Client: An arginine, with its long, positively charged side chain, sits among the strands of this site, near a tyrosine and an isoleucine. The target is a DUF3617 family protein from Erythrobacteraceae, possibly just one domain, and the binder is a nanobody.

Target: MVRERAVRLAFAAAAAFFAMSWPVAAQAPELAMLDQLDKGNWQLRLRTDGSQRSICVRTGRELIQIRHRQSGCSHFVVQDEPNEVTVQYTCRGDGYGRTTIRREGNALVQIRSQGIQGGAPFSLEGEARRTGAC

Starting nanobody: QVQLQESGGGLVQAGGSLRLSCAASGTIFRILFMGWYRQAPGKEREFVAAIISDGFEFYADSVKGRFTISRDNAKNTVYLQMNSLKPEDTAVYYCAVLVQGPGSPRQKDYWGQGTQVTVSS

Predicted structure:
Amino acid sequence: MVRERAVRLAFAAAAAFFAMSWPVAAQAPELAMLDQLDKGNWQLRLRTDGSQRSICVRTGRELIQIRHRQSGCSHFVVQDEPNEVTVQYTCRGDGYGRTTIRREGNALVQIRSQGIQGGAPFSLEGEARRTGAC
Amino acid sequence: QVQLQESGGGLVQAGGSLRLSCAASGTIFRILFMGWYRQAPGKEREFVAAIISDGFEFYADSVKGRFTISRDNAKNTVYLQMNSLKPEDTAVYYCAVLVQGPGSPRQKDYWGQGTQVTVSS
């Protein structure tokens, strides 16, 4: 098809033009809000059962797997906003979770997490606040 | 305080469909989780599907694309539409609901008595 070859040659020139016309915009790192959180020891206080737990925060991602404390789970970012993120994670053989973290300050967040662990449902709601150094 | 009424089980040929229902009634401030589990003879109970408070749906890998969970919030009822049924889907299906009662942050899970689903080859 001669017309398709001519269009492809013109498209190749247009492709060079398109490459020059589309600058790569700088993109924020994935889950950048978590990077803003102060490093150190944080106290998680769960409103759902009144329990408390210390978490050493280094990257902010330590706050995602509140119920599933194992490594090796896959993460999928569902929502990635300046003050709120939602991450769904899967721990093969032990279930799934969906965690929303809302930033109220670099040392204070609200956390909701729901899912399945060991076949049992869970729903957690609470607040994490930096308390000091790890 | 919370009662679960399950319905919709039965005998069906392979490739057929069934729709399970589970209605929650009683003293409920907030439903956090509604879902389905199943137990085949000689096996452990396994998760099937659930819908959580924000409407997100979880599915076991073995049922993805064949089963659909849905919820009617006005009736506090969860449904499981089971299509393309296989003999391996034969089990007792249990409704499970996680609720928060009025005046308390504490949660309690409630389980139905189970409904038999039998898929003949």

How should I read the comparisons?

Consultant: Every structure and effect on binding here comes from computation, with nothing measured. Each variant is compared with the reference, the best design so far. Nanobody numbering simply runs along the chain.

Client: What does the binder's Phe56 to Asp do, in CDR2?

Consultant: The predicted effect is strongly negative. Phe56 rests against the target's Gln88 and Arg98. Aspartate could in principle pair with that arginine, but the variant has no reliable pose, so its contacts are unknown.

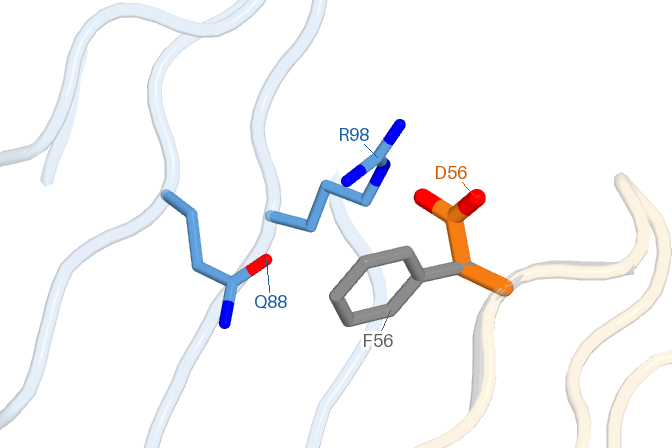
Phe56 to Asp, overlaid on the reference pose near Gln88 and Arg98, with the old side chain gray, the new one orange and target residues blue. Throughout, dashed lines are the polar contacts of just the one model drawn; the text follows the consensus of the predictions, so the two can differ.

Client: And Gln107 to Tyr, in CDR3?

Consultant: This too has a large negative predicted effect. Gln107 hydrogen-bonds to the backbone of the target's Ser123. A rigid ring may be unable to reproduce that bond, though the modelled placement is too uncertain to tell.

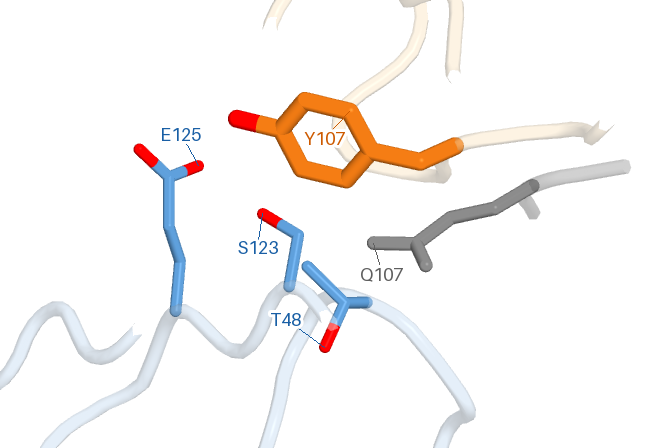
Gln107 to Tyr, with the target's Thr48, Ser123 and Glu125.

Client: What about Phe56 to Tyr together with Leu98 to Gly, in CDR3?

Consultant: For the pair, the prediction is sharply negative, with no dependable pose. Tyrosine adds a hydroxyl to the ring that meets the target's Gln88 and Arg98, while glycine removes the side chain touching its Phe122. Either could be responsible.

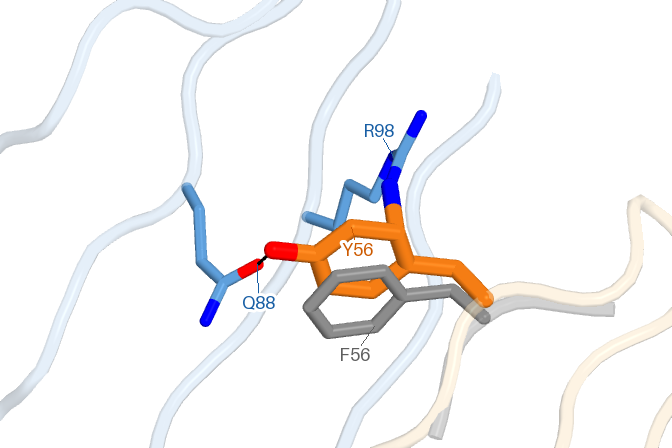
Phe56 to Tyr, with the target's Gln88 and Arg98.

Client: How does Leu32 to Tyr fare, in CDR1?

Consultant: Its predicted effect is negative. Leu32 lies against the target's Ser123 and hydrogen-bonds through its backbone to Gln114. A bulkier ring might disturb both, but the variant's position is unresolved.

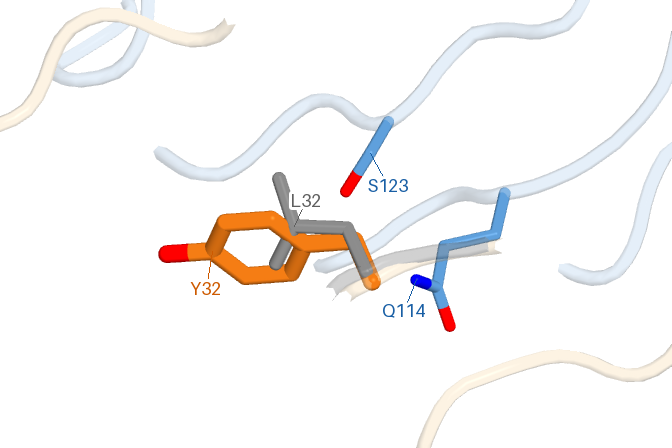
Leu32 to Tyr, with the target's Gln114 and Ser123.

Client: And Phe56 to Leu?

Consultant: The effect is predicted to be negative, again without a trustworthy pose. Keeping a hydrophobic side chain beside the target's Gln88 and Arg98 is apparently not enough.

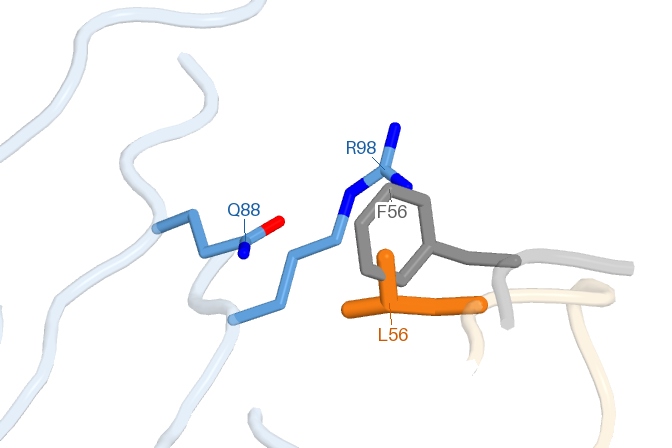
Phe56 to Leu, with the target's Gln88 and Arg98.

Client: What happens with Phe56 to Gly plus Gly103 to Leu, in CDR3?

Consultant: The predicted effect is strongly positive, and this becomes the reference. Gly56 only grazes the target's Arg98, and position 103 has no lasting target contact before or after. However, the binder's Glu57 gains a backbone hydrogen bond to Gln88, and its Phe58 now reaches Ile116. Glycine's small size and flexibility may let CDR2 settle closer, although neither mutation is tested alone.

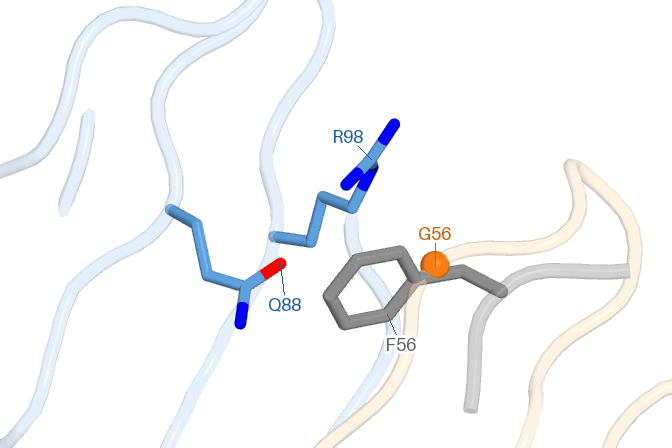
Phe56 to Gly, with the target's Gln88 and Arg98.

Client: From there, what does Phe58 to Leu do, in CDR2?

Consultant: It has a heavily negative predicted effect. Phe58 spreads over the target's Gln88, Tyr96, Gly97, Arg98, Gln114, Gly115 and Ile116, whereas leucine keeps only Gln88. The target's glycines, lacking side chains, probably leave a floor that suits a flat ring.

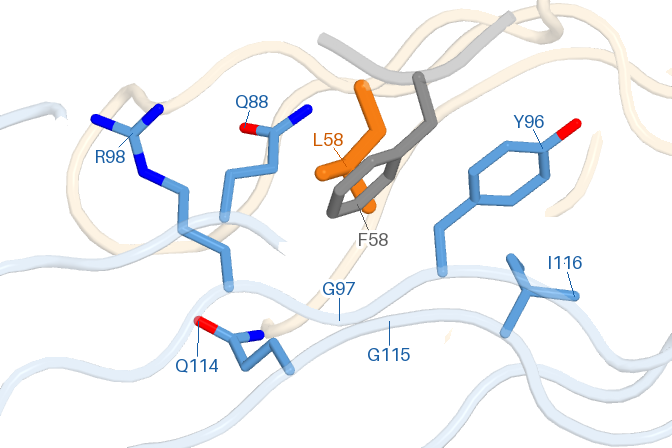
Phe58 to Leu, with target residues including Gln88, Tyr96 and Ile116.

Client: And Phe33 to Tyr, in CDR1?

Consultant: The prediction is strongly negative, and no pose is convincing. Phe33 nestles against the target's Ile116 and Pro121, nonpolar neighbours that may leave an added hydroxyl without room or a partner.

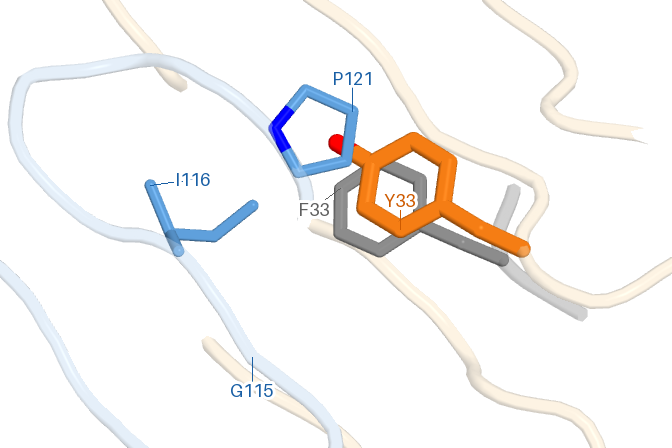
Phe33 to Tyr, with the target's Gly115, Ile116 and Pro121.

Client: What about Phe58 to Tyr?

Consultant: A large negative effect is predicted. The variant cannot be placed reliably, but I infer that the patch around the target's Gly97 and Gly115 fits phenylalanine too closely to accept a hydroxyl.

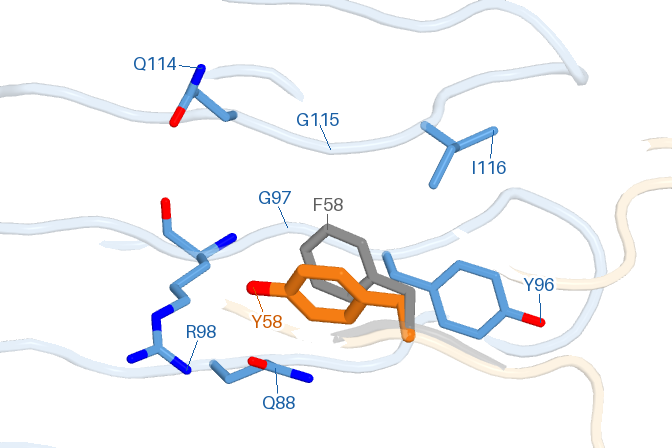
Phe58 to Tyr, overlaid on the reference pose near the target's Tyr96, Gly97 and Gly115.

Client: And Phe58 to Trp?

Consultant: The predicted effect is decidedly negative, by a wide margin. Tryptophan still covers the target's Gln88, Tyr96, Gly97, Arg98 and Gly115, but loses Gln114 and Ile116. Shape seems to matter as well as aromatic character.

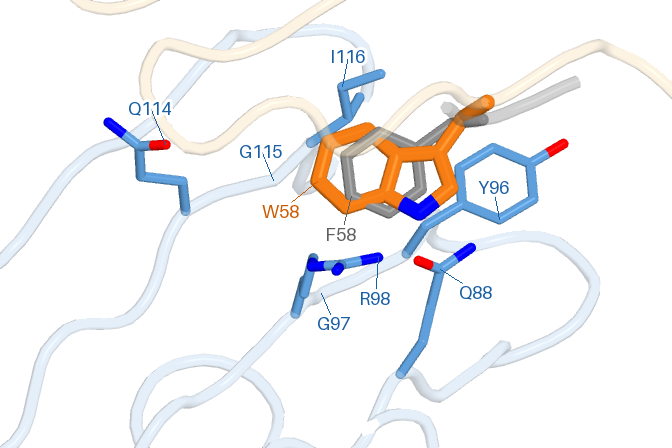
Phe58 to Trp, with target residues including Tyr96, Gln114 and Ile116.

Client: How about Phe58 to Glu?

Consultant: Here the predicted effect is very negative, with the binding arrangement left uncertain. Although the target's Arg98 is close, glutamate gives up the ring's broad surface and would probably bury a charge.

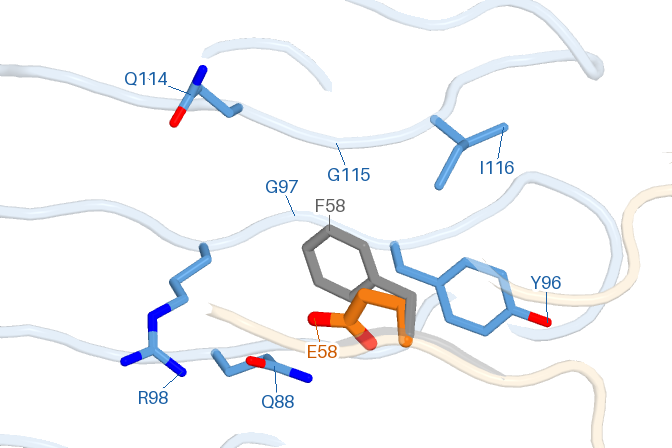
Phe58 to Glu, overlaid on the reference pose near the target's Gln88, Tyr96 and Arg98.

Client: What comes of Asp54 to Val, in CDR2, with Leu98 to Val?

Consultant: Together they have a strongly negative predicted effect. Asp54's salt bridge to the target's Arg98 disappears, and Val54 merely brushes Arg98, Arg112 and Gln114. The binder's Val98 touches Pro121 instead of Phe122. Its Leu32 also loses Ser123, and its Phe58 loses Ile116. The missing charge pair is a plausible cause, but the mutations cannot be separated.

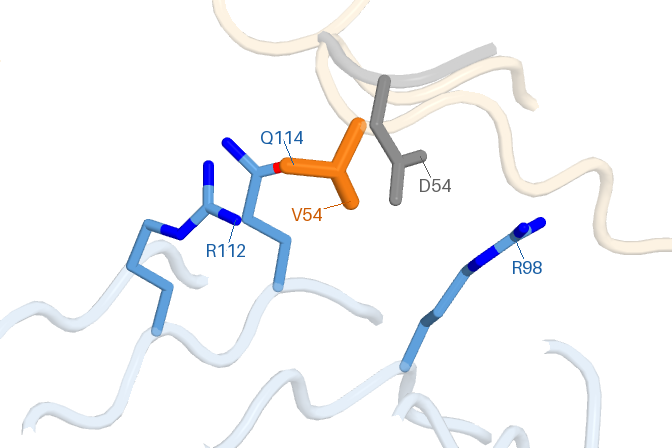
Asp54 to Val, with the target's Arg98, Arg112 and Gln114.

Client: And Pro105 to Thr, in CDR3?

Consultant: The predicted effect is essentially neutral, so the reference keeps proline. Pro105 leans on the target's Thr48, while threonine contacts both Arg47 and Thr48 and hydrogen-bonds to their backbone. Those bonds may only offset the loss of proline's rigidity or of bonds to water.

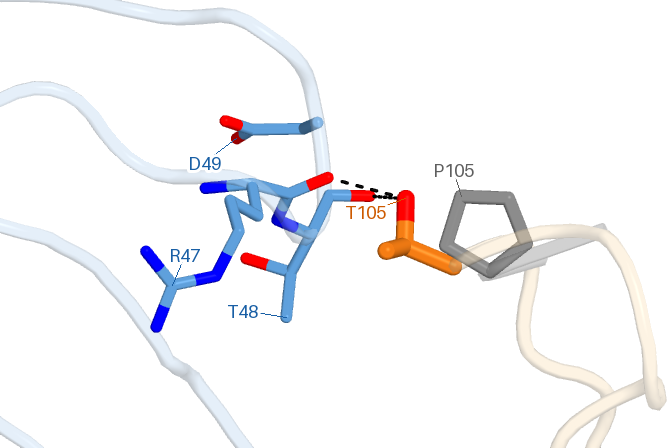
Pro105 to Thr, with the target's Arg47, Thr48 and Asp49.

Client: What does Glu57 to Thr do, in CDR2?

Consultant: Its predicted effect is positive, making this the reference. The backbone hydrogen bond to the target's Gln88 persists, while the binder's Asp61 loses a salt bridge to Arg92. The contacts don't explain the gain, though threonine's preference for an extended backbone might help.

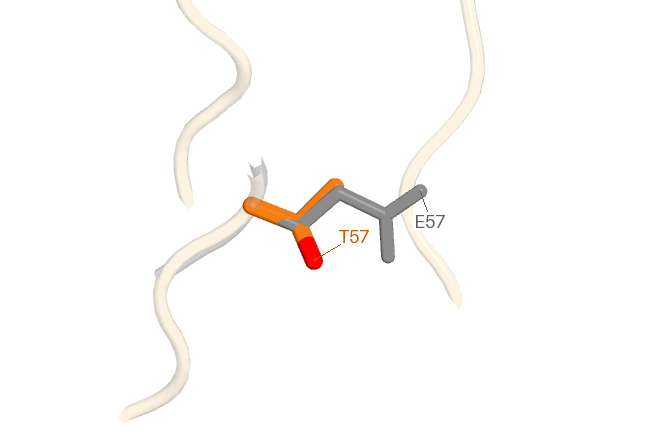
Glu57 to Thr, with no target residue near enough to be drawn.

Client: And Asp109 to Thr, in CDR3?

Consultant: A positive effect is predicted, and the mutation is carried forward. Asp109 has no steady target contact, and threonine only skims the target's Pro121. So light a touch explains little, but removing a charge near that nonpolar residue may be useful.

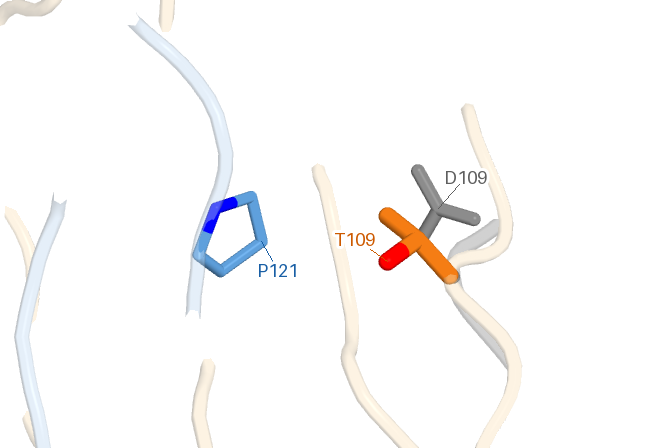
Asp109 to Thr, with the target's Pro121.

Client: What about Phe58 to Val?

Consultant: The predicted effect is large and negative. Of the ring's broad footprint, valine retains only the target's Tyr96, and the binder's Leu98 also loses Phe122. Like leucine, valine seems unable to cover this patch.

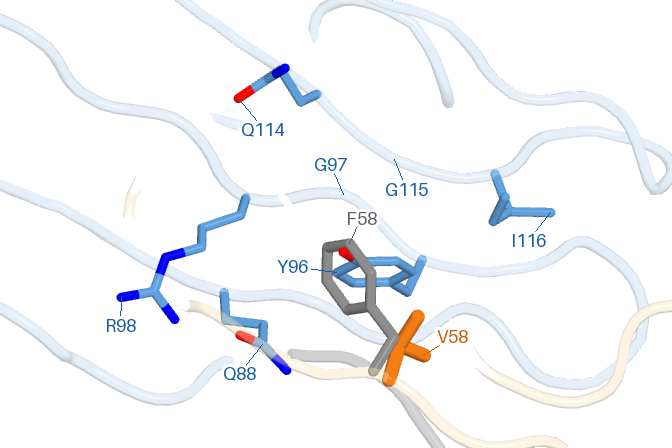
Phe58 to Val, with target residues including Tyr96, Arg98 and Ile116.

Client: Which design is best overall?

Consultant: The one combining Phe56 to Gly, Glu57 to Thr, Gly103 to Leu and Asp109 to Thr. It is predicted to bind far better than the start, with a confidently modelled interface.

Final nanobody: QVQLQESGGGLVQAGGSLRLSCAASGTIFRILFMGWYRQAPGKEREFVAAIISDGGTFYADSVKGRFTISRDNAKNTVYLQMNSLKPEDTAVYYCAVLVQGPLSPRQKTYWGQGTQVTVSS

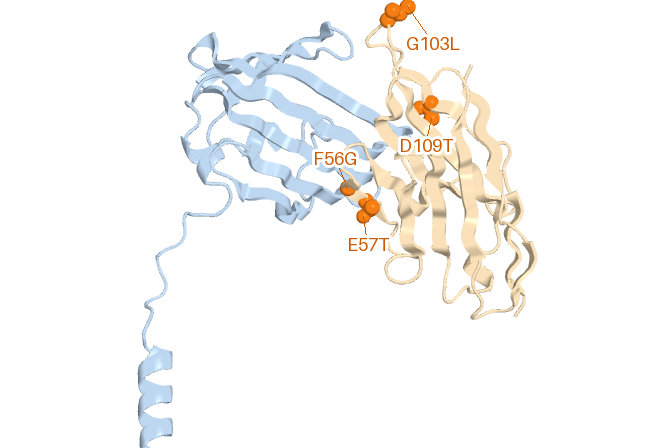
The final complex, with the target pale blue, the binder pale orange and side chains that differ from the start as orange spheres.

Client: So what does this target want from a binder?

Consultant: The predictions favor phenylalanine at binder position 58, across the target's strands around Gly97 and Gly115, and at 33, against Ile116 and Pro121. They favor keeping Leu32 by Ser123 and Gln107 bonded to its backbone. Asp54, paired with the target's Arg98, and the binder's Leu98, against Phe122, also look worth keeping, though they change only in double mutants. The binder's Tyr37, Phe47, Ile52 and Ser53 contribute contacts but are untested.

Around that core, the predictions favor glycine at 56, seen only alongside Leu103, and threonine in place of the acids at 57 and 109. Position 105 accepts proline or threonine. They argue against tyrosine at 32, 33 or 107, aspartate or leucine at 56, and every replacement tried at 58, whether smaller, larger or more polar.